Q: The target is 4-hydroxybenzoyl-CoA thioesterase from Actinomycetes: MNVIWRTLLVMLTARRRVSREGRIGPTGISRIRLTTLPTDIDLLMHMNNGRYLSLFDLGRWDLLVRTGLWDVMKERGWYAVVSSETVTFRKSLELWQRFDIESRMVGHDDKAVYLEHRAVVGGEVYARVIVRARLMKRSGGTLTHEELFSAVGYPDGIAEVDAWVHDWAAASALPPTRADAPSVWN

The starting design is a 66-residue minibinder: SEQAEMDASLPQAEAILEIMKDDDNFVEHMKETLEDLQGSQYGEQLKPYMPDLDAFVARAAERAAQ

The two are predicted to dock like this:
């Protein structure tokens, strides 16, 4: 982890917001405000592309704490495995630039949930990631979305991700770990 | 590096301490959060920074006692 202090600060402020305002729903929008640091910037004086993914993790922590999912995961021995991410960069953030990370669960399939994170400046999207994550039990097996929602509340109105997300998840999948996945180039 | 990020984040951390110093549960929330990180996938990565994080919690406790 290369954002330890910011992770601590984000989780702490998320706990304070829950204490003061209550939890958000399982598809509620989490929003945190950050300022780019010298450690986020590449030699071209712009946000490093890989760094976006680390900073989006901060939004994911805020979402998990504020929905109450993190507390349930600790209590029940659940953990997350990210299988795929697709990120689109639209505009570059610069040093000392203030921006928001907005985060939300946007859908699910039989075995996974889909999260969206956006880097936003003044209401304008600068970058966006869709994350496919499976929730697993330390006792074994994959968590169903029914188990998730029974624990943290059912979402209003969310049914399926957009079709392109389904297509992306299918097209980008690698063989499961039990199958062969030789590195062959044709 | 994590040290450079910690240094750059310090003004934000101090501002948070000042805002939250009168919350009776603030220090307990900080301790719980630090324990959560230690038990998470980040636990091994935290070890070199625990003295600094413990010092931050101690400063929070001092401010809450004022």
């Amino acid at each position: 982890m290369n954002v330890i202090w910011r992770t601590l600060l984000v989780m702490l402020t998320a706990r304070r917001r829950v204490s003061r305002e209550g939890r958000i729903g399982p598809t509620g929008i989490s929003r945190i405000r950050l300022t780019t640091l010298p450690t986020d910037i590449d030699l071209l004086m712009h946000m490093n592309n890989g760094r976006y993914l680390s900073l989006f993790d901060l939004g994911r922590w805020d979402l998990l704490v504020r929905t109450g999912l993190w507390d349930v995961m600790k209590e029940r021995g659940w953990y997350a495995v990210v299988s795929s991410e697709t990120v689109t960069f639209r505009k570059s953030l610069e040093l000392w630039q203030r921006f928001d990370i907005e985060s939300r669960m946007v859908g699910h399939d039989d075995k996974a949930v889909y999260l969206e994170h956006r880097a936003v400046v003044g209401g304008e999207v600068y970058a966006r990631v869709i994350v496919r994550a499976r929730l697993m039990k330390r006792s074994g097996g994959t968590l169903t979305h029914e188990e998730l929602f029974s624990a943290v509340g059912y979402p209003d109105g969310i049914a399926e991700v957009d079709a392109w997300v389904h297509d992306w998840a299918a097209a980008s999948a690698l063989p499961p770990t039990r199958a062969d996945a030789p590195s062959v180039w044709n | 590096s994590e040290q450079a990020e910690m240094d750059a984040s310090l003004p934000q951390a101090e501002a948070i301490l000042e805002i939250m110093k009168d919350d009776d549960n603030f220090v307990e929330h900080m301790k719980e959060t630090l324990e959560d990180l230690q038990g998470s996938q980040y636990g091994e990565q935290l070890k070199p920074y625990m003295p600094d994080l413990d010092a931050f919690v101690a400063r929070a406790a001092e401010r809450a006692a004022q």

How does it sit?

A: Its three helices gather around the target's N-terminal helix, covering I4, W5, L8, L9, M11 and L12. Binder D36 forms salt bridges with target R15 and K74. Every structure and binding effect described here is computed, not measured.

Q: In the binder, what comes of swapping M to R at position 6, F to Y at 26, Q to M at 45 and L to Q at 53?

A: The predicted effect is negative, so the start remains the reference, the best design so far, on which each trial builds. Binder M6 and L53 originally rest against target W5, and F26 against target L12. The variant cannot be placed reliably. Added polarity may spoil those contacts, but no single swap can be blamed.

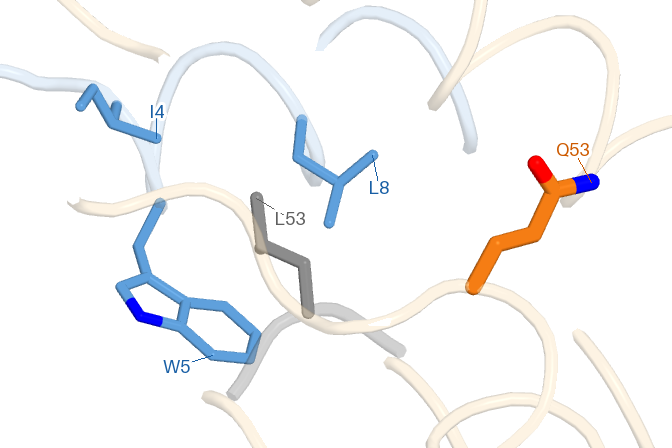
L to Q at position 53, overlaid on the earlier pose near target I4, W5 and L8, with the old side chain gray, the new orange and target residues blue. Here and below, any dashes link polar atoms that lie close in one sampled model; only those that persist from model to model count as bonds in the text.

Q: What about I to V at position 16, L to E at 37 and Q to M at 45?

A: This trial is predicted to diminish binding. In the reference, binder I16 meets target L9 and T13, while L37 meets target L8 and M11. The new pose is uncertain, though a charge in that greasy patch is a plausible culprit.

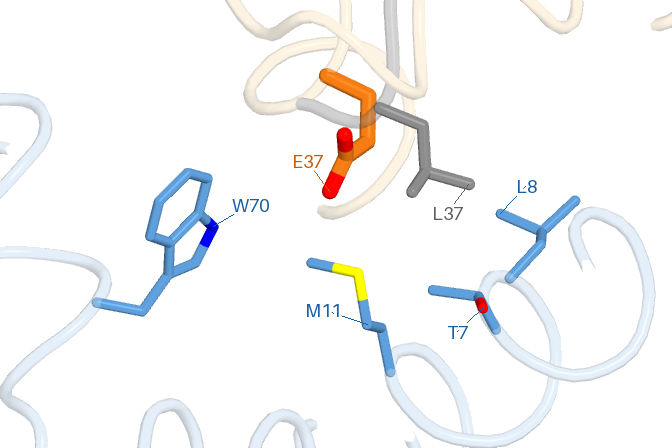
L to E at position 37, with target T7, L8, M11 and W70.

Q: And V to I at position 27?

A: It is predicted to be tolerated, without benefit, so the reference stands. Neither side chain keeps a lasting hold on the target.

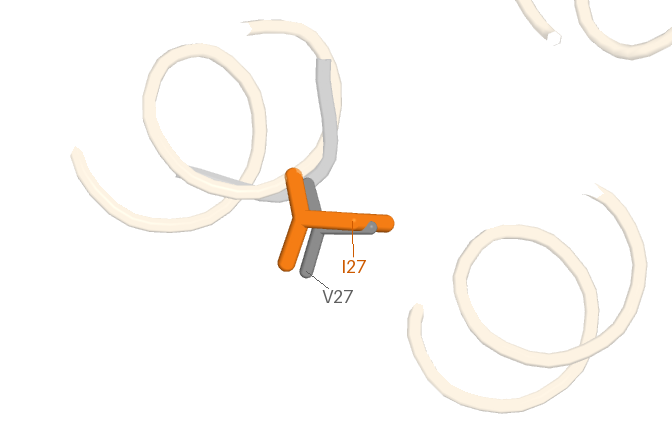
V to I at position 27, with no target residue close enough to draw.

Q: How about S to N at position 9, A to S at 13, L to I at 46 and Y to W at 49?

A: Together they are predicted to boost binding greatly, and this becomes the reference. Binder S9 only grazes the target, whereas N9 lies against target W5 and hydrogen-bonds to it. Binder S13 gives up target L9, I46 keeps target I4, and W49 has no steady partner. Binder Q12 and I16 also gain contact with W5, so enclosing that ring may help, though the credit belongs to the set.

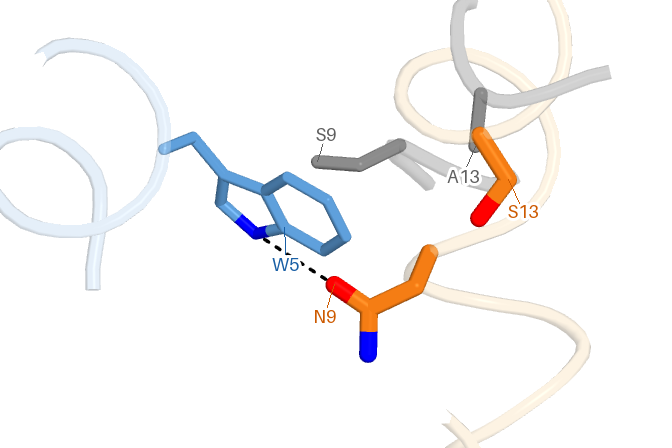
S to N at position 9 and A to S at 13 near target W5, with the old binder overlaid on the new pose.

Q: What does D to F at position 22 do?

A: The predicted effect is strongly negative. In the binder's loop, D22 forms salt bridges with target R16 and R20. Phenylalanine merely leans on R16, probably a poor substitute for charge pairing.

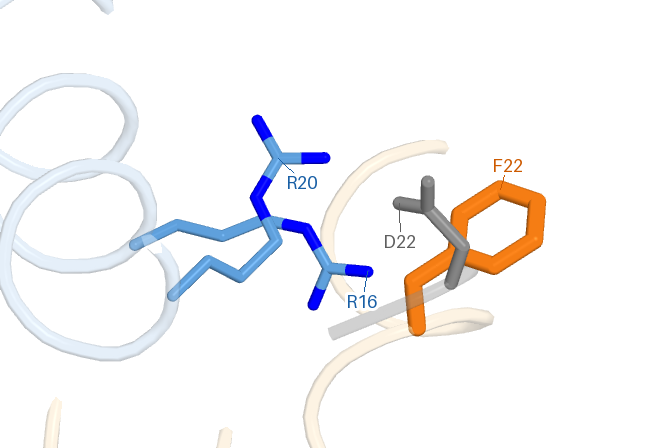
D to F at position 22, with target R16 and R20.

Q: And I to Y at position 16, M to I at 30, E to L at 32 and Q to A at 45?

A: That is predicted to be very damaging. The pose shifts, and binder position 16 trades target W5 and L8 for L9 and L12. Position 30 loses target L8, 32 its salt bridge to target R15, and 45 its contact with target I4. Any of these could contribute.

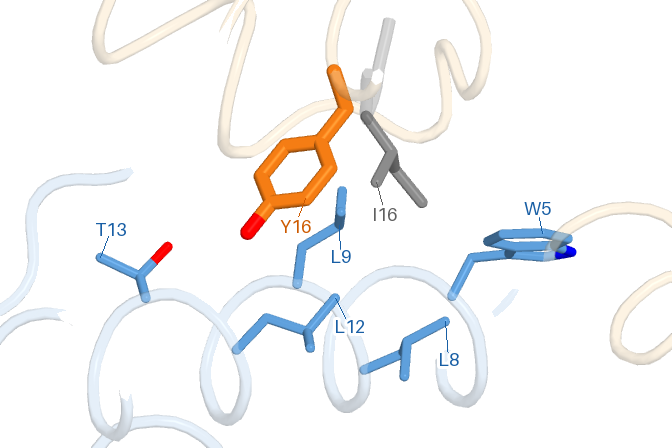
I to Y at position 16, with target W5, L8, L9, L12 and T13.

Q: What of N to S at position 9, L to F at 10 and I to L at 46?

A: The predicted effect is neutral, and the reference stays. Binder S9 loses the hydrogen bond to target W5, F10 finds no stable contact, and L46 only brushes target I4. That hydrogen bond therefore seems dispensable.

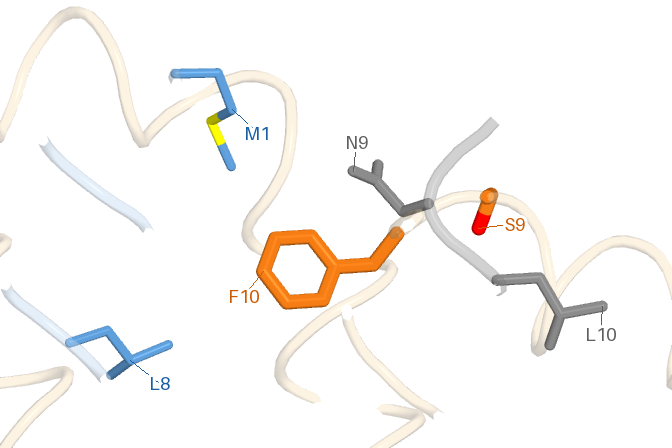
N to S at position 9 and L to F at 10 near target M1 and L8, with the old binder overlaid on the new pose.

Q: How does D to N at position 36 fare?

A: It is predicted to diminish binding sharply. Binder D36 pairs with target R15 and K74 and hydrogen-bonds to W70. Asparagine has nearly the same shape yet yields no dependable pose, suggesting that the negative charge matters.

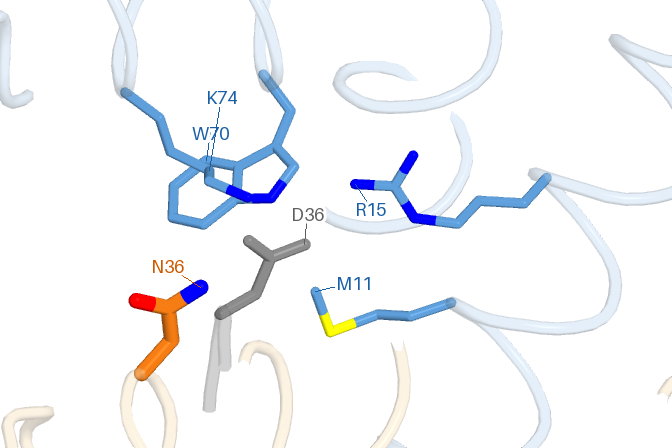
D to N at position 36, with target M11, R15, W70 and K74.

Q: And E to Y at position 32?

A: Here the predicted effect is negative. Tyrosine lies against target R15 but cannot replace glutamate's salt bridge, a likely cost. Binder H29 also loses its hydrogen bond to target S19.

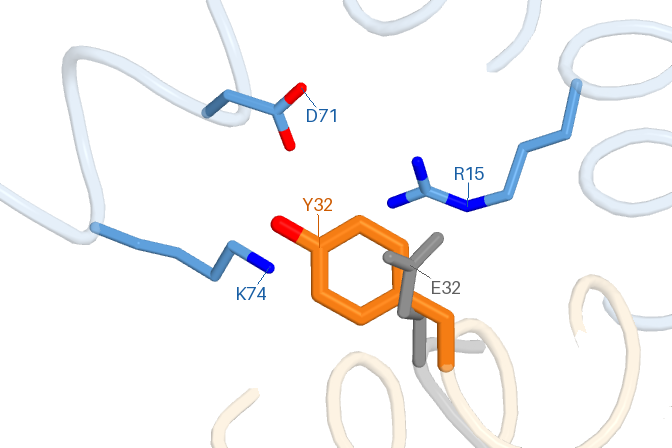
E to Y at position 32, with target R15, D71 and K74.

Q: What happens with M to R at position 30?

A: The swap is predicted to be highly damaging. Binder M30 nestles against target L8 and L12, which offer a charge no partner. That may be why the variant finds no convincing placement.

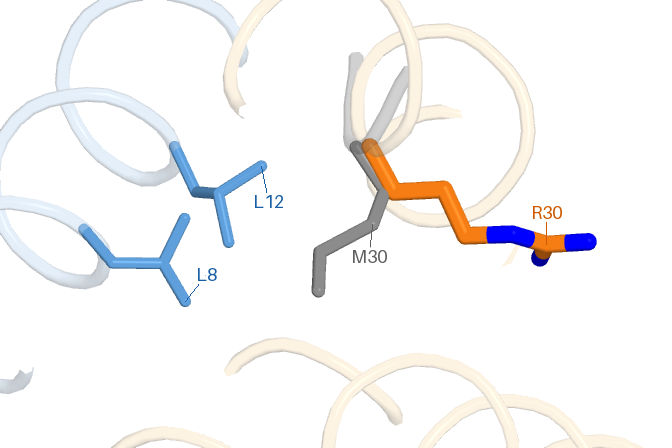
M to R at position 30, with target L8 and L12.

Q: What about Q to I at position 12, I to Y at 16, D to F at 22 and W to Y at 49?

A: Their predicted effect is strongly negative. In the reference, binder Q12 and I16 touch target W5, and D22 pairs with target arginines; the new contacts are uncertain. The position 22 swap fares badly alone and may account for much of this.

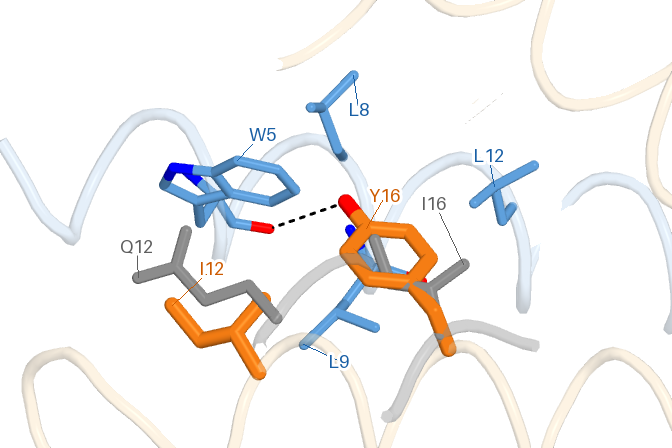
I to Y at position 16 and Q to I at 12, with target W5, L8, L9 and L12.

Q: And L to D at position 37?

A: Binding is predicted to diminish greatly. Binder L37 covers target L8 and M11, and with aspartate no trustworthy pose emerges. Burying an acid there is probably costly, consistent with the earlier trial containing glutamate.

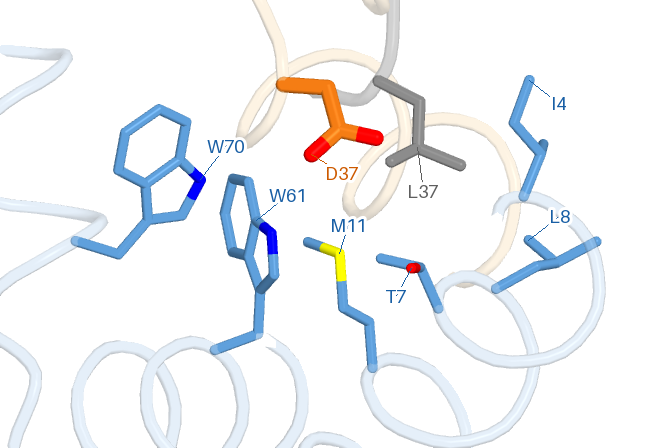
L to D at position 37, overlaid on the earlier pose near target I4, T7, L8, M11, W61 and W70.

Q: How about I to M at position 46?

A: It is predicted to be damaging. Both side chains touch target I4, so the local contact does not explain it. Farther away, binder I16 gains contacts while I19 and M20 lose some.

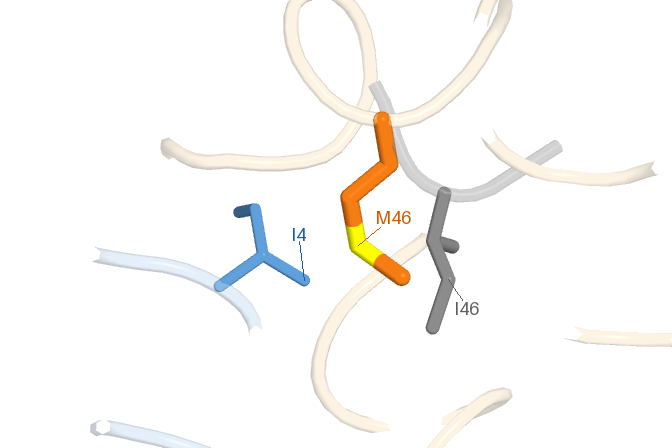
I to M at position 46, with target I4.

Q: What follows from N to S at position 9, E to M at 14 and I to L at 46?

A: This combination is predicted to be advantageous and becomes the reference. The pose shifts: binder L46 reaches target W5 as well as I4, binder L10 meets W5, and binder I16 and L17 meet target L9. Binder S9 loses the hydrogen bond, and position 14 has no steady contact before or after. The repacking may explain the gain, but no swap is isolated.

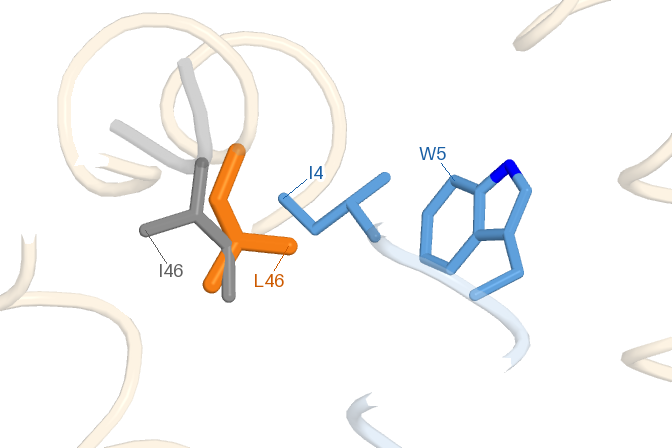
I to L at position 46, with target I4 and W5.

Q: And D to E at position 23?

A: A large negative effect is predicted. Binder D23, in the loop, forms salt bridges with target R16 and R20, while the longer glutamate keeps only R16.

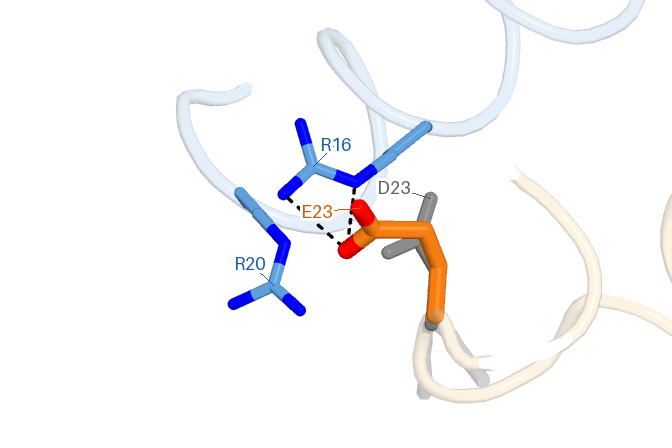
D to E at position 23, with target R16 and R20.

Q: What about D to Q at position 23?

A: Glutamine is predicted to be tolerated, leaving the reference unchanged. It rests against target R16 with neither salt bridge, so a lost bridge alone cannot explain glutamate's result. New contacts from binder E5 to target N2 and binder S9 to target M1 might compensate.

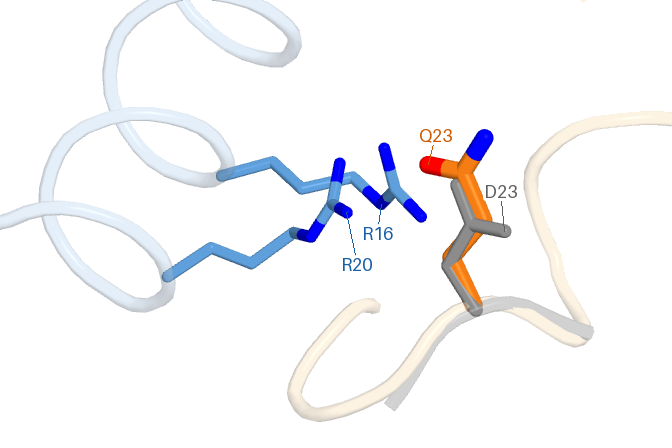
D to Q at position 23, with target R16 and R20.

Q: And L to F at position 10?

A: The predicted effect is positive, and the swap is kept. Both residues touch target W5, but an aromatic ring may fit it better. Binder E2 and E5 also gain hydrogen bonds to target N2. In its earlier trial F10 has no steady contact, so its value probably depends on the pose.

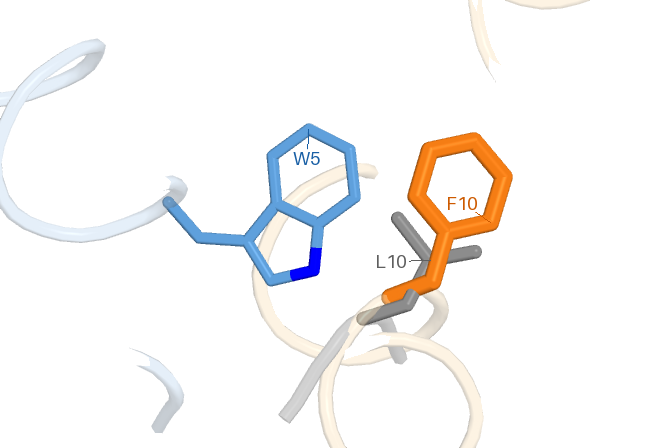
L to F at position 10, with target W5.

Q: Which design is best overall?

A: It carries L to F at position 10, A to S at 13, E to M at 14 and Y to W at 49. Its interface is confidently modelled, and it is predicted to bind far better than the start: SEQAEMDASFPQSMAILEIMKDDDNFVEHMKETLEDLQGSQYGEQLKPWMPDLDAFVARAAERAAQ

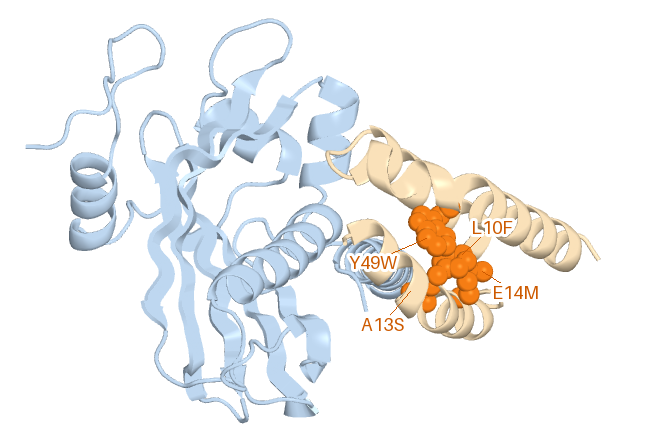
The final complex, with the target pale blue, the binder pale orange and side chains differing from the start as orange spheres.

Q: What does this target want from a binder?

A: The predictions favor hydrophobic cover for its N-terminal helix: binder M6, F10, L46, W49 and L53 around target W5, binder I16 and L17 on target L9, and binder M30 and L37 on target L8. They also favor acids facing the target's basic residues, especially binder D36, along with E32 and D22. Binder position 23 accepts aspartate or glutamine.

They disfavor charge at binder positions 30 and 37, loss of the acid at 36, aromatic replacements at 22 and 32, glutamate at 23 and methionine at 46.